User: The target is a DUF523 domain-containing protein from Methanosarcinales.

Target sequence: MNHMKEIHVISHCFLNPAARLKGLKPLPPLDLPGNIIQLPCPEATYSGLNRWEITREQLNFPNYRRFCRKIFQPTADILQMLYQAEYTITLLGVRGSPSCGVMNTSEGFEGGRLEKKDHVHIQGMGIFFEEIIQELESRDIEFNLYEK

Starting binder: GNNEPLTEEQKEELRKILRKLNYNDPQIEGILEDLRHMDFRRIKRAFEEGRVKEVLAEARERLRQ

Expert: All structures and binding effects discussed here come from computation rather than measurement.

User: What happens with Glu33 to Asp and Arg60 to Lys in the binder?

Expert: The pair brings a large predicted loss, with no reliable bound structure. Glu33 only grazes the target's Asn63, whereas Arg60 rests against the target's Asn60 and Pro62 and hydrogen-bonds to the Asn60 backbone. Lysine keeps the charge but may not reproduce that bond, though either substitution could be responsible.

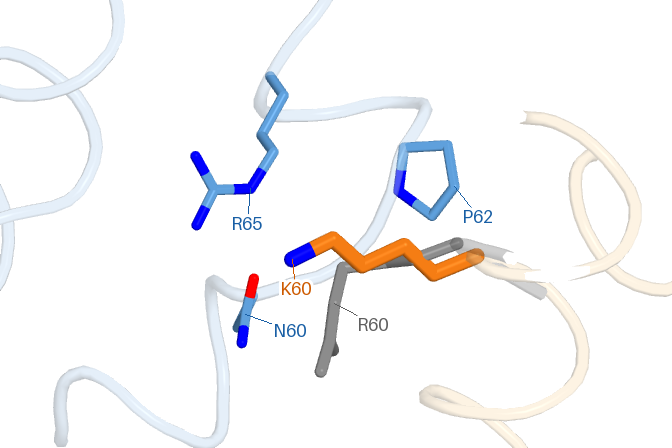
Arg60 to Lys near the target's Asn60, Pro62 and Arg65, with the old side chain gray, the new one orange and target residues blue. Only one of the repeated predictions is pictured each time, with dashes for its possible hydrogen bonds; the description keeps to bonds found in a majority of the models.

User: And Asp34 to Glu with Leu56 to Tyr?

Expert: This candidate ranks far lower and has no dependable placement. Asp34 touches the target's Pro62 and Asn63, hydrogen-bonds to the Asn63 backbone and forms a salt bridge with Arg66. Leu56 lies against the target's Phe61. Both replacements are larger, and either might upset a close fit.

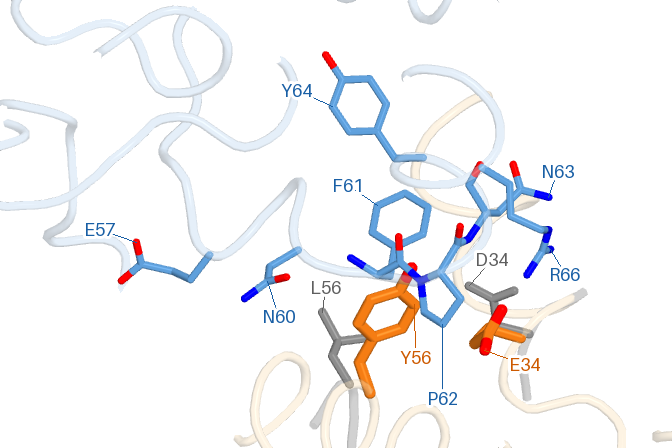
Asp34 to Glu and Leu56 to Tyr, overlaid on the baseline pose near the target's Phe61, Pro62, Asn63 and Arg66.

User: What about Glu33 to Arg?

Expert: It is expected to reduce affinity sharply, leaving the binding mode uncertain. Glu33's faint contact with the target's Asn63 doesn't explain this. The charge reversal may be unwelcome near the target's Arg66.

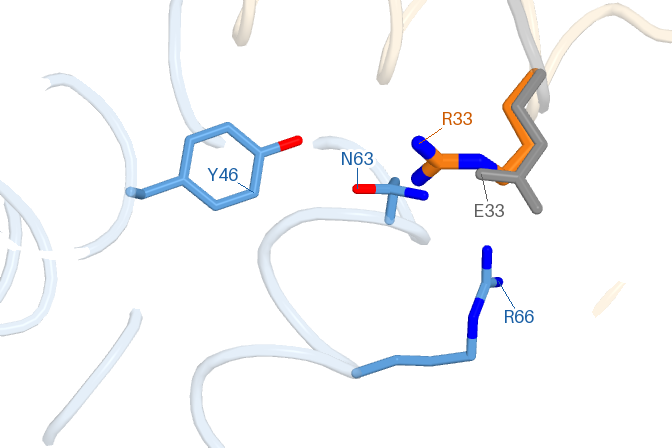
Glu33 to Arg, overlaid on the baseline pose near the target's Tyr46, Asn63 and Arg66.

User: How do Leu21 to Asn and Ala59 to Tyr fare?

Expert: Together they are predicted to weaken binding severely, and no convincing complex emerges. Leu21 sits against the target's Gly111 and Gly112, and Ala59 against its Pro62. One substitution gives up a hydrophobic side chain and the other adds bulk, so their effects can't be separated.

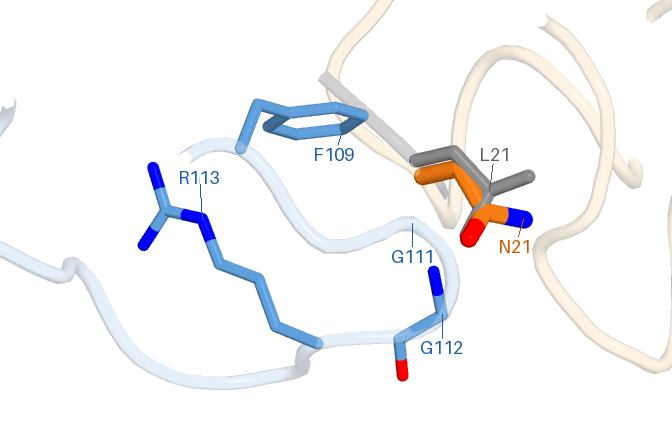
Leu21 to Asn, overlaid on the baseline pose near the target's Phe109, Gly111 and Gly112.

User: What about Asn22 to Ser with Leu63 to Phe?

Expert: That is a predicted gain, and the candidate becomes the baseline. Ser22 keeps the backbone hydrogen bond to the target's Trp52 but gives up asparagine's other contacts with it. Instead, it touches the target's Gly112 and Arg113 and hydrogen-bonds to the Arg113 backbone, while the binder's Leu21 leaves Gly112. Phe63 meets the target's Pro62 as leucine did, and aromatic rings often stack well on proline. Either substitution could supply the gain.

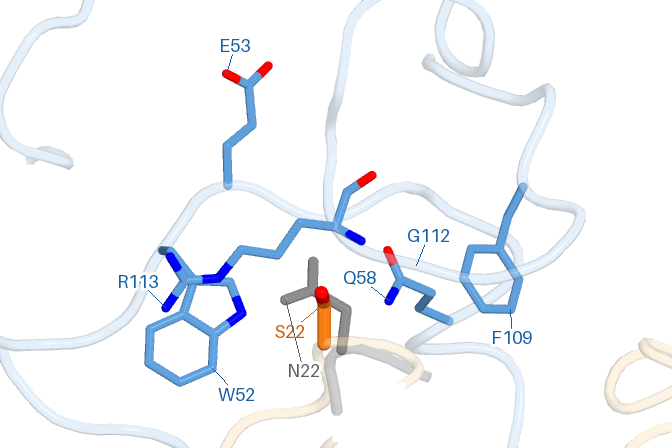
Asn22 to Ser beside the target's Trp52, Gly112 and Arg113.

User: And Gln27 to Glu?

Expert: It ranks far below the new baseline, without a trustworthy pose. Gln27 lies against the target's Leu59. Glutamate has nearly the same shape, which suggests that a negative charge is costly beside this hydrophobic surface.

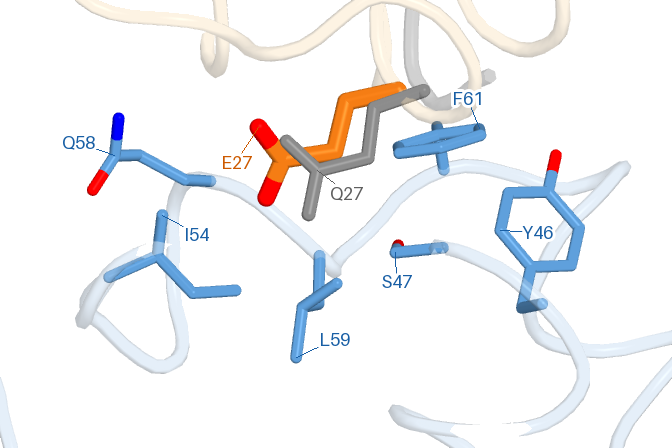
Gln27 to Glu, overlaid on the baseline pose near the target's Ile54, Gln58, Leu59 and Phe61.

User: What do Arg60 to Thr and Phe63 to Leu do?

Expert: They are expected to reduce affinity. Threonine loses Arg60's hydrogen bond to the target's Asn60 backbone and only brushes Asn60, Phe61 and Pro62. Leu63 still meets the target's Pro62, but the binder's Ala59 no longer does. Removing a positive charge near the target's Arg65 apparently doesn't compensate, although neither substitution is isolated here.

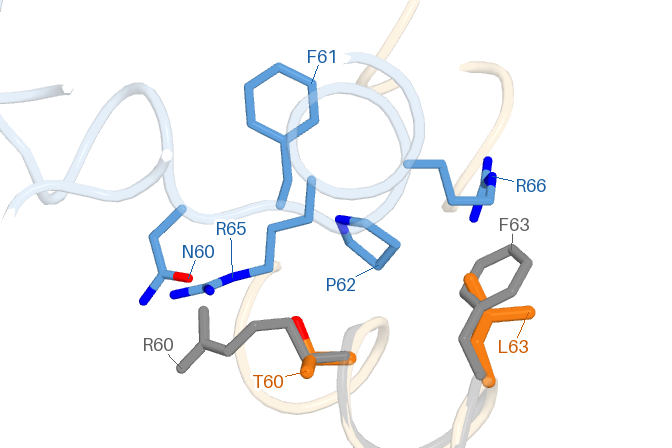
Arg60 to Thr and Phe63 to Leu near the target's Asn60, Pro62 and Arg65.

User: What about Pro26 to Ile?

Expert: The predicted loss is large, and the binder has no clear placement. Pro26, in the binder's second helix, nestles against the target's Tyr46 and Ser47. Isoleucine is also hydrophobic, so proline's compact shape or backbone rigidity probably matters.

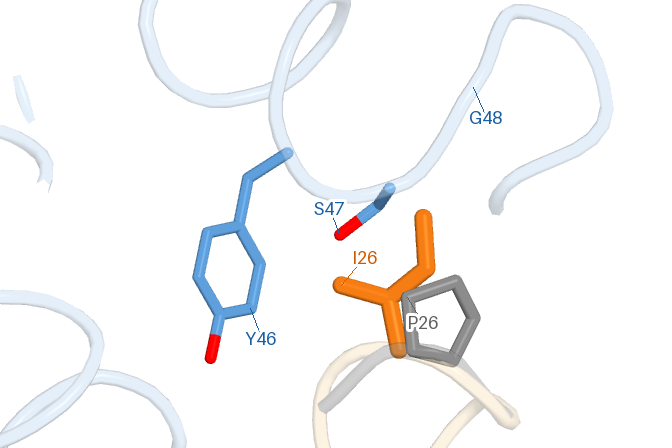
Pro26 to Ile, overlaid on the baseline pose near the target's Tyr46 and Ser47.

User: And Leu21 to Asn by itself?

Expert: Predicted binding is essentially unchanged, so the baseline keeps leucine. The contact with the target's Gly111 gives way to a hydrogen bond from the residue's backbone to the target's Gln58, and the binder's Gln27 gains contact with the target's Phe61. This tolerance points toward Tyr59 as the problem in the earlier pair, though the baseline has since changed.

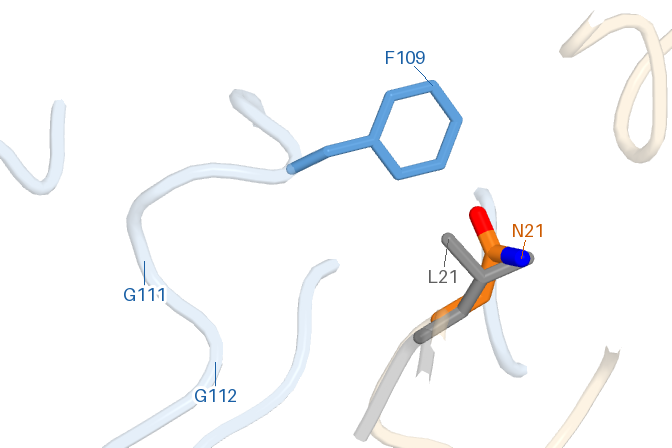
Leu21 to Asn near the target's Phe109, Gly111 and Gly112.

User: How does Asp34 to Ser fare?

Expert: It is predicted to weaken binding greatly, with no settled binding mode. Serine is short and neutral, so it cannot replace the salt bridge to the target's Arg66 and may miss the Asn63 backbone too. Asp34 looks like an anchor.

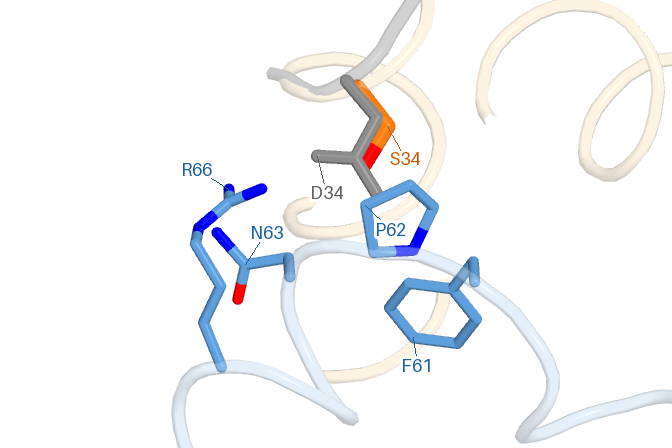
Asp34 to Ser, overlaid on the baseline pose near the target's Pro62, Asn63 and Arg66.

User: What about Gly30 to Ala with Asp34 to Glu?

Expert: The candidate ranks much lower, and its bound structure is unreliable. Gly30 skims the target's Tyr46, Phe61 and Asn63, where even a methyl group might crowd. Glutamate retains the charge that pairs with the target's Arg66, but its extra length could misplace it. Either may be at fault.

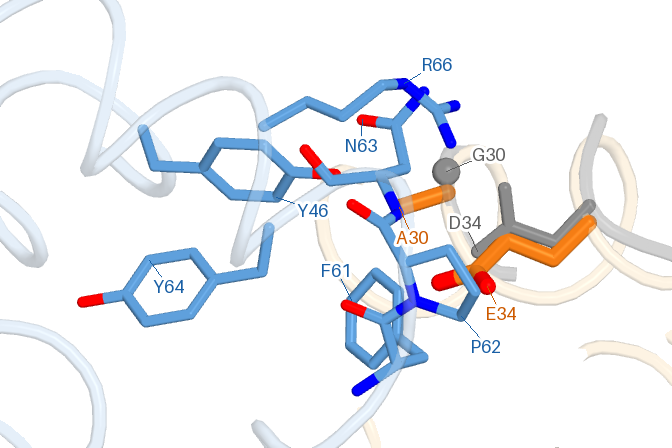
Gly30 to Ala and Asp34 to Glu, overlaid on the baseline pose near the target's Tyr46, Phe61, Asn63 and Arg66.

User: And Phe63 to Tyr?

Expert: It ranks about level with the baseline, which keeps phenylalanine. Both rings rest on the target's Pro62, and the added hydroxyl seems to contribute little.

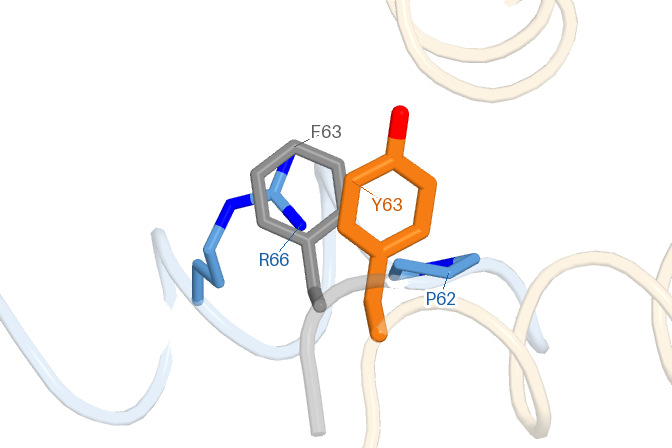
Phe63 to Tyr near the target's Pro62 and Arg66.

User: What happens with Tyr23 to Leu and Ala59 to Trp?

Expert: Affinity is expected to fall steeply, and no credible complex is found. Tyr23, in a binder loop, leans on the target's Gln58, while Ala59 touches its Pro62. Losing the ring at one site or adding a large one at the other could account for it.

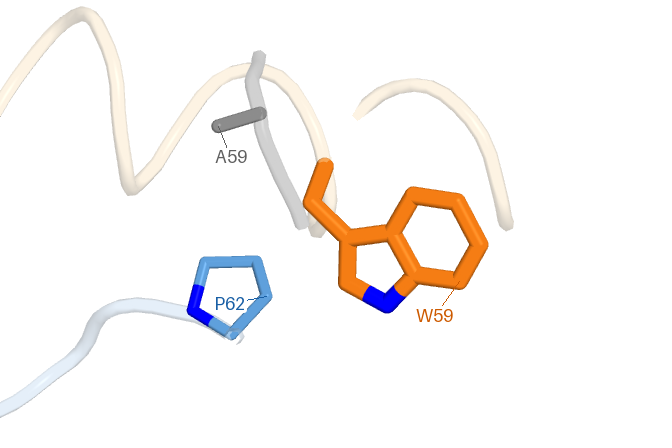
Ala59 to Trp, overlaid on the baseline pose beside the target's Pro62.

User: What about Leu56 to Tyr alone?

Expert: That gives a large predicted loss, with the pose unresolved. Leucine's hydrophobic contact with the target's Phe61 may leave no room for a longer, polar-tipped ring. This substitution could therefore explain the earlier loss with Glu34, leaving glutamate's own effect uncertain.

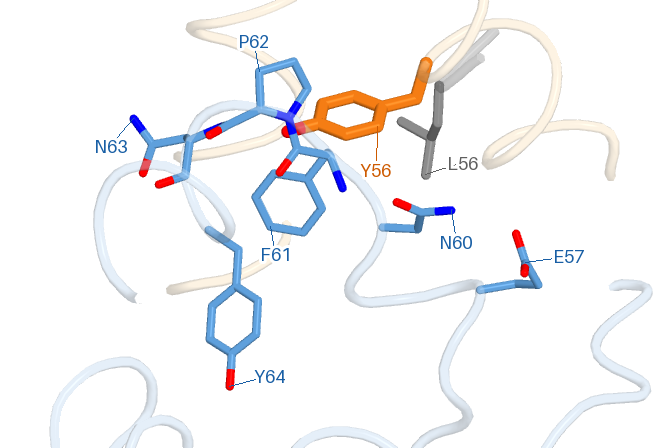
Leu56 to Tyr, overlaid on the baseline pose near the target's Asn60, Phe61 and Pro62.

User: And Gln27 to Met?

Expert: It is expected to enhance affinity greatly, and this candidate becomes the baseline. Where glutamine met only the target's Leu59, methionine also reaches Ile54, Gln58 and Phe61. A flexible, nonpolar chain appears to suit this largely hydrophobic patch, consistent with glutamate's poor showing. Elsewhere, the binder's Asn24 gains a hydrogen bond to the target's Ser47, and the binder's Leu21 trades its contact with the target's Gly111 for a backbone hydrogen bond to Gln58.

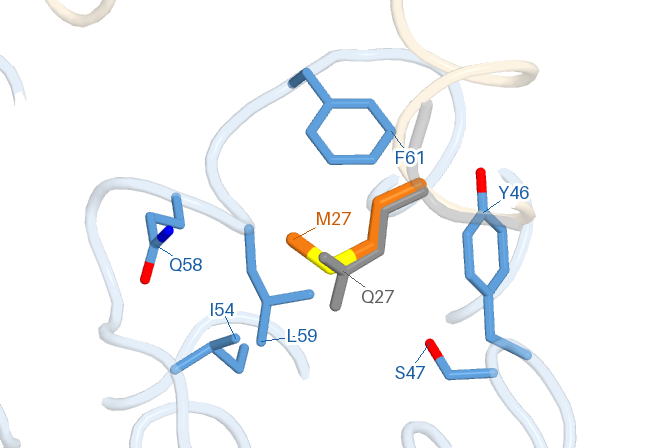
Gln27 to Met among the target's Ile54, Gln58, Leu59 and Phe61.

User: What does Ala59 to Trp do alone?

Expert: It ranks far lower. Tryptophan still touches the target's Pro62, but the binder's Arg60 loses its contact and hydrogen bond with the target's Asn60. The binder's Met27 also exchanges the target's Phe61 for Tyr46. The bulky ring seems to push the interface out of alignment, which fits the losses in both pairs with an aromatic residue here.

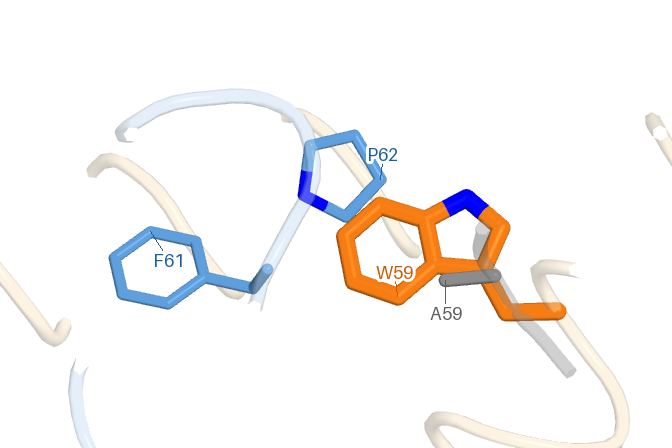
Ala59 to Trp near the target's Phe61 and Pro62.

User: Which design ranks highest overall?

Expert: The one carrying Asn22 to Ser, Gln27 to Met and Leu63 to Phe. It shows a large predicted gain over the start, and its interface is modelled with confidence.

Final binder: GNNEPLTEEQKEELRKILRKLSYNDPMIEGILEDLRHMDFRRIKRAFEEGRVKEVLAEARERFRQ

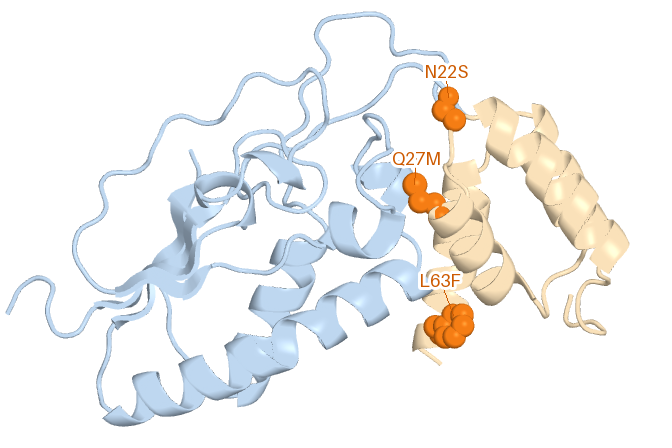
The final complex, with the target pale blue, the binder pale orange and the side chains that differ from the start as orange spheres.

User: What does this target want from a binder?

Expert: The predictions favor flexible, nonpolar methionine at binder position 27, against the target's Ile54, Leu59 and Phe61, with the binder's Ile31 and Leu56 also covering Phe61. They favor Asp34 for the target's Arg66 and Asn63 backbone, and compact Pro26 against its Tyr46 and Ser47.

Around the target's Pro62, they favor small Ala59 and probably long, hydrogen-bonding Arg60, while phenylalanine and tyrosine serve equally at binder position 63. In the binder's loop, Ser22 and Asn24 meet the target's Trp52, and Tyr23 meets its Gln58, although Ser22's benefit appears only together with Phe63. Binder position 21 tolerates leucine or asparagine.

The predictions argue against a negative charge at binder position 27, arginine at 33, losing the carboxylate at 34, replacing Pro26 with isoleucine, and bulky aromatic rings at 56 or 59.